Side-chain choices in a nanobody against a bacterial lipocalin-like protein

The surface considered here spans several strands, the neighboring loops and part of a helix on a bacterial lipocalin-like domain-containing protein. The binder modelled over it is a nanobody, a single antibody domain with three variable loops, CDR1 to CDR3. All structures and effects on binding are computed, not measured, and reflect how a structure prediction model judges the interface.

Target sequence: MHRFSARMRASLALLVLGMALPWSATMAQPALKDQIVGTWSYVSVDLIRSDGTRIPLFGPNPQGQANFDSNGRYILMTVRAGQAKFASTSRMEGTPEENKAVVLGSIAHFGRYTVDEANRTITFHIETSTFPNWNGTEQKRPFTVTGDELTWQTPASTGDGIAEVVLKRAK

Starting nanobody: QWQLVESGGGLVQAGGSLRLSCTASGFTFSIFLMGWYRQTAGNEREWVAFIDSVGYTMYADSVKGRFTISRDNAKNTVYLQMNSLKPEDTAVYYCAALDMDPLKFSWGQGTPVTVSS

Here is the predicted structure of the unmutated complex.
């Protein structure tokens, strides 16, 4: 059997590789966790009511970022755009109204995250939050990810609507 | 518990004005999004206006330019100034507060407004 016959065996292997529909199925898109890894900028944080009304929970132009690393850790911060500065240059000398506005207009937390591919949910395992009542708790979020857009929501069975977060991948 | 009490409704001629008030208790008023809805017989509640904790306002297209929402945090009160009223503005007007945990509105009992031609 000369060397050309060995190349013909390789050619037969190429024929097998060329048209397998099961092969195409096994080359499906990356795992959802891999798709969400990276840094994302906030686009909107809206309450969507059953009557179709959209209410911007952090105003019309929320600021902030979410980062999901490849090791299963995350951090996020969401801030209302255009919050008034304190009159004092000291962060510790806000008026009650100034302090309250910061609390209303911002949230940050970090911890670990897990992705359930079958149910298409992100679970935030919150280690520390600027709202300390969330420390050591979990938040489960149905989500979608498509290239440069990431969206997650509160579960549908609570309250008078669904909160929806929309993010774009940061450069 | 959260309580919301509307007042200021009544009968007014077309082209006239009314000011609705909603006084809140049982929660820290200054930190919540407040709003107004209205309902006509046989229909679902229709959104009218919202004002958030920092004074950002939104209006339904049907009332934009005629209605103004405002709030007085010292009095725990949200207002709806309704100008250039039309017969189609006839409805029961409901005050609403957004509860962020859980995400839902709390409602007042409503105040009726009738606009006659």
């Amino acid at each position: 059997m000369h060397r050309f016959s060995a190349r013909m065996r390789a050619s037969l292997a190429l024929l097998v590789l060329g048209m397998a529909l099961p092969w195409s199925a096994t080359m499906a898109q990356p795992a959802l966790k891999d798709q969400i890894v990276g840094t994302w900028s906030y686009v909107s944080v809206d309450l969507i009511r059953s009557d179709g009304t959209r209410i911007p929970l952090f105003g019309p132009n929320p600021q902030g970022q979410a980062n999901f690393d490849s090791n299963g850790r995350y951090i996020l911060m969401t801030v209302r755009a255009g919050q008034a500065k304190f009159a004092s240059t000291s962060r510790m000398e806000g008026t009650p109204e100034e302090n309250k506005a910061v609390v209303l207009g911002s949230i940050a937390h970090f911890g670990r995250y897990t992705v359930d591919e079958a149910n298409r949910t992100i679970t935030f395992h919150i280690e520390t939050s600027t709202f300390p009542n969330w420390n050591g708790t979990e938040q489960k979020r149905p989500f979608t990810v498509t290239g440069d857009e990431l969206t997650w929501q509160t579960p549908a069975s609570t309250g008078d609507g669904i909160a929806e977060v929309v993010l774009k991948r940061a450069k | 518990q959260w309580q919301l009490v509307e007042s200021g409704g009544g009968l007014v001629q077309a082209g006239g004005s009314l000011r609705l008030s909603c006084t809140a208790s049982g929660f820290t008023f200054s930190i919540f999004l407040m709003g107004w809805y209205r309902q006509t017989a046989g229909n679902e509640r229709e959104w009218v206006a919202f004002i958030d904790s920092v004074g950002y306002t939104m209006y339904a297209d049907s009332v934009k330019g005629r209605f103004t929402i405002s709030r007085d945090n010292a009095k725990n009160t949200v207002y709806l100034q309704m100008n250039s009223l039309k017969p189609e503005d006839t409805a029961v007007y409901y005050c609403a507060a957004l509860d962020m945990d859980p995400l839902k509105f709390s409602w007042g009992q409503g105040t009726p407004v009738t606009v006659s031609s």

Residues are numbered sequentially along each chain, without an antibody numbering scheme. Every edit is in the binder.

Trial 1 makes L103Y in CDR3. The starting design has no reliable pose, so Leu103 has no assignable partners. The edit is favored by the calculation and is carried forward. Tyr103 packs against target Leu47, Leu57 and Ala163, and its broad ring probably covers this nonpolar patch better than leucine can.

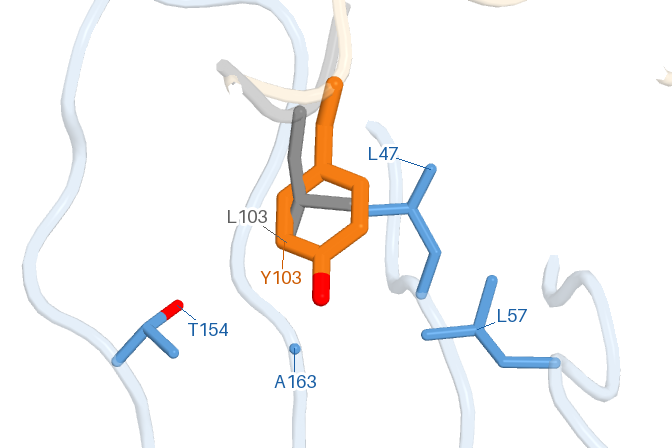
L103Y, with the old side chain in gray, the new one in orange, and target Leu47, Leu57 and Ala163 in blue. Dashes in these pictures mark polar contacts in a single prediction; the text goes by what most predictions agree on, which may be fewer bonds.

Trial 2, Y103E, replaces that ring with an acid. It is predicted to destabilize the complex severely, and tyrosine stays. The variant cannot be placed with confidence, plausibly because a carboxylate is costly to bury against nonpolar side chains.

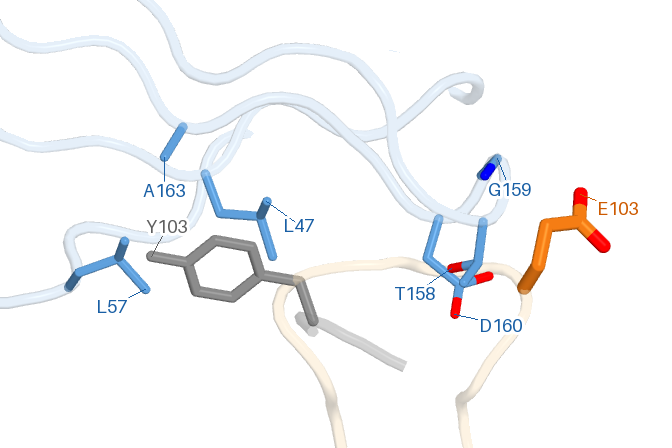
Y103E laid onto the earlier pose, near target Leu47, Leu57, Asp160 and Ala163.

Trial 3 is V54T/Y103L. Val54 in CDR2 rests against target Arg80, while Tyr103 covers the nonpolar patch. The calculation disfavors the pair relative to the best design so far. Thr54 only grazes target Arg80, Ala81 and Gly82, and Leu103 retains just target Leu47. Losing the ring is a likely cause, given trial 1, but the threonine's share is unresolved.

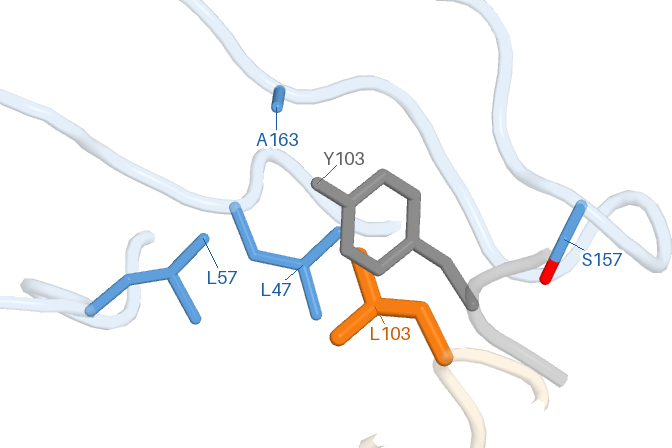
Y103L beside target Leu47, Leu57 and Ala163.

In trial 4, Y56W/K104N, the edits fall on CDR2 Tyr56, which lies against target Pro56 and Pro60, and CDR3 Lys104, which brushes target Asp160. Together they are predicted to destabilize the complex and are dropped. No dependable pose emerges. Tryptophan may be too bulky for the prolines, or the lysine's charge may matter near the aspartate.

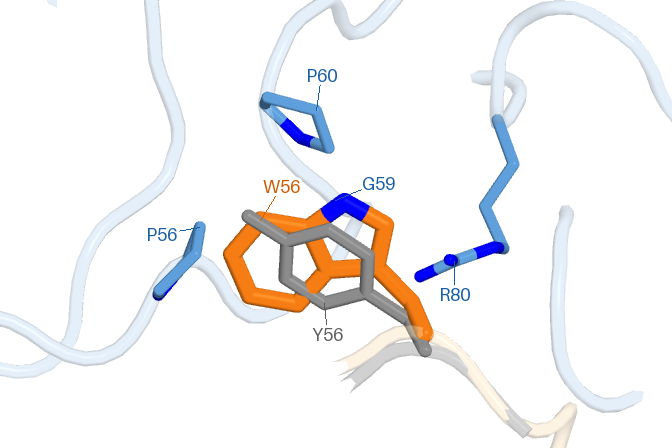
Y56W with target Pro56, Pro60 and Arg80.

Trial 5 combines S53Y/P102N. Ser53 in CDR2 hardly reaches target Leu104, and Pro102 in CDR3 is similarly marginal at target Thr158. The pair is predicted to stabilize the complex, and both edits join the best design so far. Tyr53 packs against Leu104 on the target helix and hydrogen bonds to the backbone of target Gly105, while Asn102 has no persistent partner in this model. The contacts point to the tyrosine's longer reach, although neither edit is tested alone.

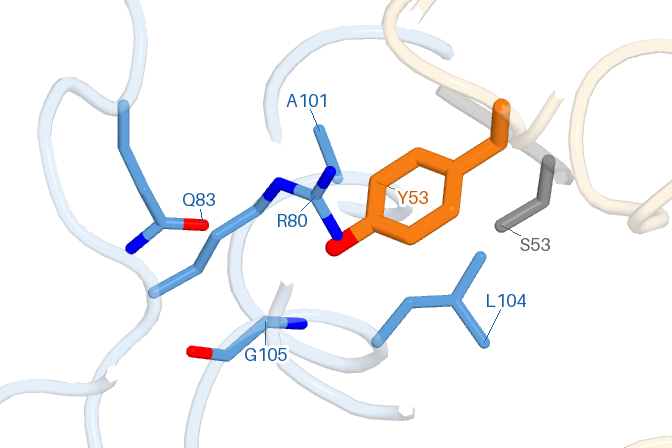
S53Y with target Ala101, Leu104 and Gly105.

Trial 6 makes I31S/F50E. Ile31 in CDR1 contacts target Lys100 and Leu104, and Phe50 in CDR2 contacts target Ile55. The variant is strongly disfavored by the calculation and is set aside. Its placement is uncertain, perhaps because two separate nonpolar contacts turn polar at once.

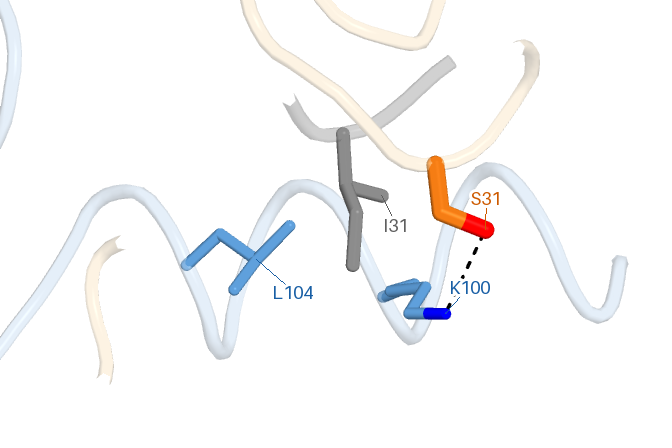
I31S beside target Lys100 and Leu104.

Trial 7, L98H/Y103L, alters two CDR3 residues that share target Leu47, with Tyr103 also touching target Ala163. The prediction is a less stable complex, so neither edit is kept. His98 contacts target Ile55 instead, Leu103 holds only Ala163, and binder Phe105 loses its packing on Ile55. Uncovering Leu47 may explain the result, and both edits could contribute.

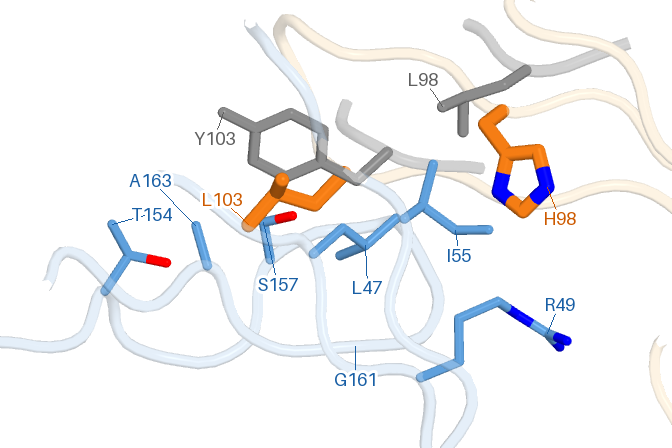
L98H and Y103L among target Leu47, Ile55 and Ala163.

Trial 8 introduces two lysines, D52K/F105K. Asp52 in CDR2 forms a salt bridge with target Arg80, and Phe105 in CDR3 lies against target Arg49 and Ile55. The calculation heavily disfavors the pair, which is discarded. There is no reliable pose to inspect, but each lysine would bring positive charge toward an arginine, making repulsion a reasonable inference.

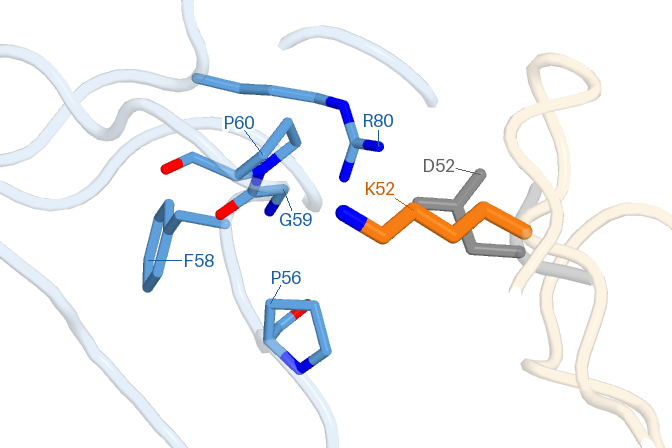
D52K laid onto the earlier pose, near target Pro56, Pro60 and Arg80.

Trial 9, F50S, changes only the ring that sits on target Ile55. It is predicted to destabilize the complex, and Phe50 stays. Ser50 scarcely reaches the isoleucine. Elsewhere, binder Ser30, Tyr37 and Phe105 gain contacts with target Lys100, Arg49 and Asp160, respectively, but these apparently do not repay the lost packing.

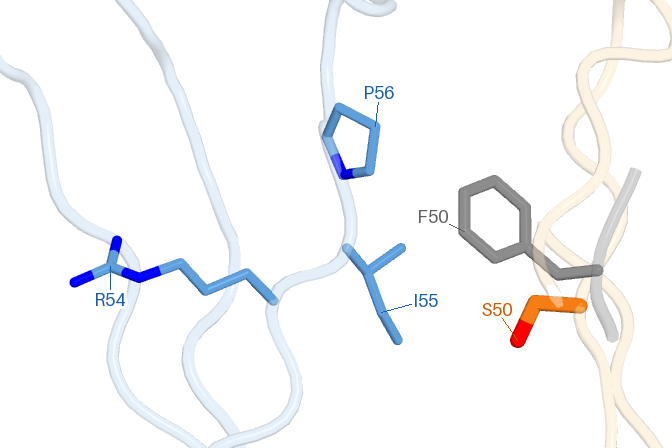
F50S with target Arg54, Ile55 and Pro56.

Trial 10, F50V, offers target Ile55 a small branched hydrocarbon in place of the same ring. This is also disfavored by the calculation and is not retained. Val50 makes no lasting target contact, suggesting that the position needs reach as well as nonpolar character.

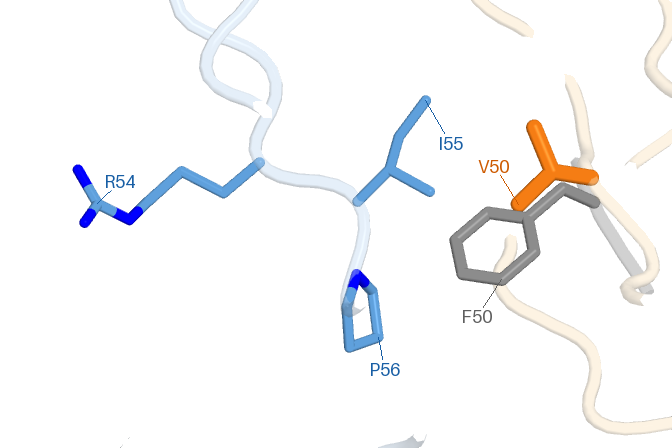
F50V with target Arg54, Ile55 and Pro56.

Trial 11 makes V54A, shortening the valine that rests on target Arg80. The calculation favors it, and alanine enters the best design so far. Ala54 still packs against Arg80, so the contacts do not explain the gain. A methyl group may simply fit more easily than a branched side chain.

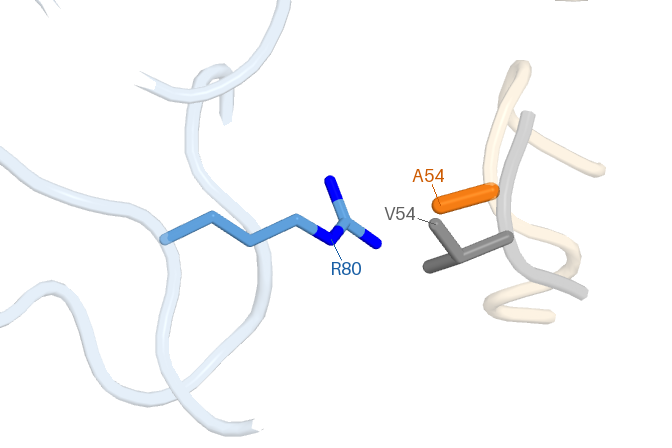
V54A beside target Arg80.

Trial 12, F50G, removes a side chain that now touches both Thr53 and Ile55 of the target. A large destabilization is predicted, and phenylalanine is retained. Gly50 has no stable partner. It probably leaves a gap at the interface and may also loosen the binder's backbone.

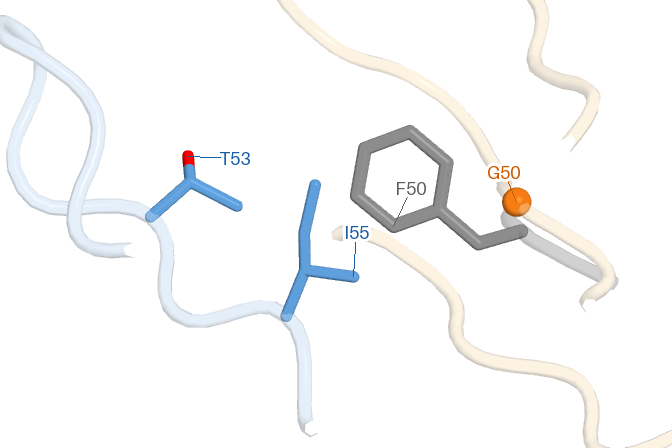
F50G with target Thr53 and Ile55.

Trial 13 makes F29S in CDR1, where Phe29 has no consistent contact with the target. The edit is predicted to stabilize the complex and is carried forward. Ser29 hydrogen bonds to target Lys100, and binder Phe32, Tyr37 and Tyr53 gain contacts with target Leu57, Asp51 and Ala101, respectively. Meanwhile, target Leu104 loses its packing with binder Ile31 and a backbone hydrogen bond with Tyr53, and binder Tyr103 leaves target Ala163. The benefit may come from the new hydrogen bond or from this wider adjustment.

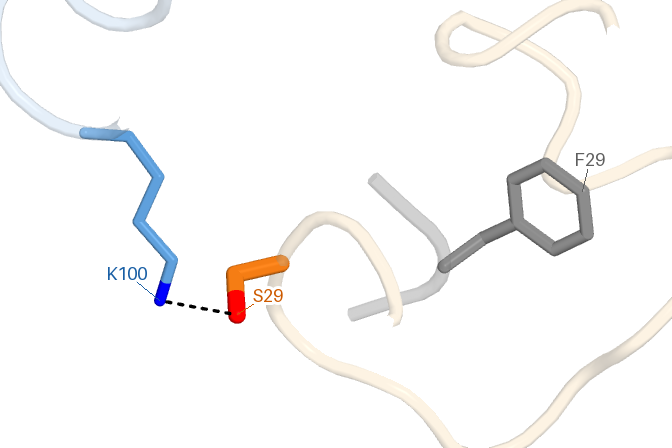
F29S near target Lys100, with the old binder laid onto the new pose.

Trial 14, S30A, changes the adjacent serine, which lightly touches target Lys100. Predicted stability is about the same, and Ser30 stays. Ala30 makes a similarly faint contact, while binder Ser29 loses its bond to Lys100 and Tyr53 its packing on target Ala101. Neither interaction therefore seems decisive.

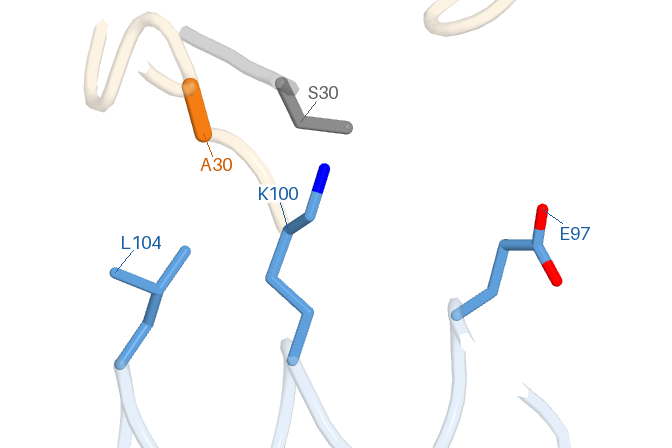
S30A with target Glu97, Lys100 and Leu104.

Trial 15, D52N, converts the aspartate paired with target Arg80 into an amide. It is strongly disfavored by the calculation and is rejected. The variant has no trustworthy pose. Because asparagine is nearly the same size as aspartate, the result suggests that the negative charge itself matters.

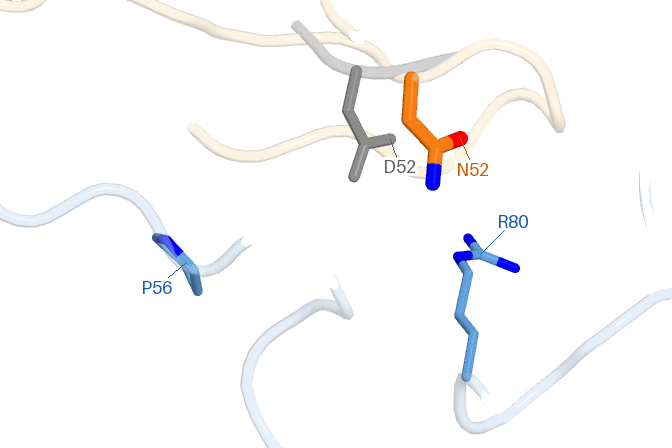
D52N beside target Pro56 and Arg80.

Trial 16, S30D, places an acid where Ser30 grazes target Lys100. The calculation is essentially indifferent, so the best design so far stands. Asp30 packs against the lysine and forms a salt bridge, but binder Ser29 loses its bond there. Binder Tyr53 trades packing on target Ala101 for a hydrogen bond to the backbone of target Leu104. These changes may cancel, and a salt bridge open to water often adds little.

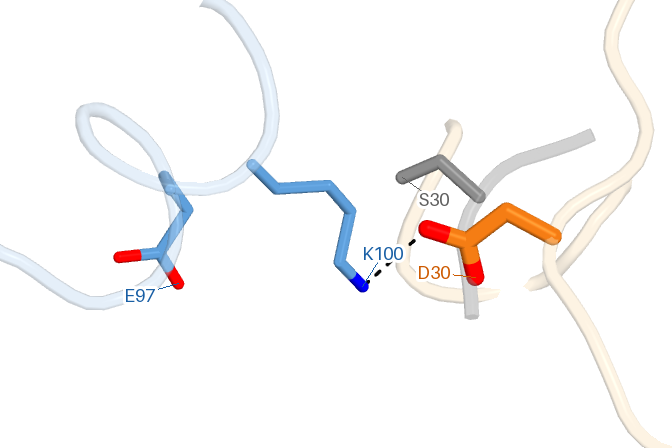
S30D with target Glu97 and Lys100.

Trial 17 makes Y103T, replacing the ring that now lies against target Leu47 and Gly161. It is predicted to destabilize the complex greatly and is not kept. Thr103 contacts target Thr158 and Gly159 instead, and the pose shifts. Binder Phe32 moves from target Leu57 to Leu104, and binder Tyr37 gains contacts with target Thr53 and Arg54. Binder Ser29 and Leu33 lose target Lys100 and Ile55, respectively. Such widespread changes suggest that the ring helps position the whole nanobody.

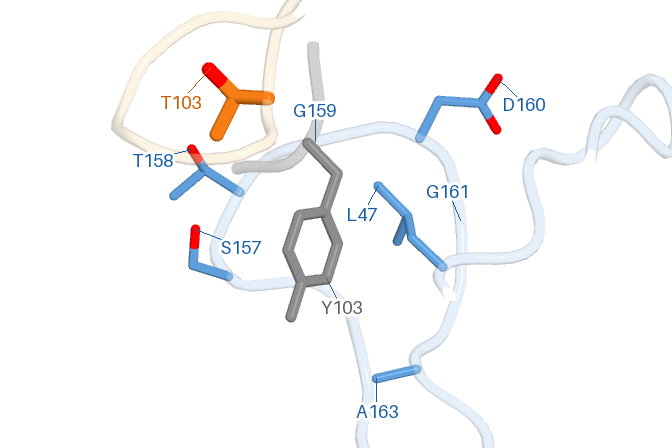
Y103T with target Leu47, Thr158, Gly159 and Gly161.

The best design overall is that of trial 13, carrying F29S/S53Y/V54A/P102N/L103Y. The calculation strongly favors it over the start and models its interface with confidence.

Final nanobody: QWQLVESGGGLVQAGGSLRLSCTASGFTSSIFLMGWYRQTAGNEREWVAFIDYAGYTMYADSVKGRFTISRDNAKNTVYLQMNSLKPEDTAVYYCAALDMDNYKFSWGQGTPVTVSS

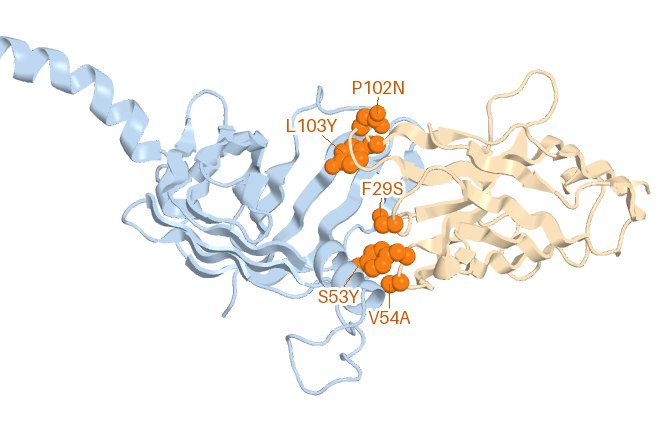
The final complex, with the target in pale blue, the binder in pale orange, and side chains that differ from the start as orange spheres.

The predictions favor a binder with three main anchors: tyrosine at 103 over target Leu47, phenylalanine at 50 against target Thr53 and Ile55, and negatively charged aspartate at 52 opposite target Arg80. Around these, they prefer alanine to valine at binder position 54 and serine to phenylalanine at 29, while position 30 accepts serine, alanine or aspartate about equally.

Support for other binder residues comes only from paired edits. These include Tyr53 on the target helix, Tyr56 on the target prolines, Leu98 on target Leu47, Phe105 on target Arg49, and Asn102, whose backbone hydrogen bonds to that of target Asp160 in the final model. The calculations argue against shrinking or charging the aromatic anchors, neutralizing Asp52, or directing lysines toward the target's arginines. On this surface they favor rings that reach the nonpolar strand residues, together with an acid facing Arg80.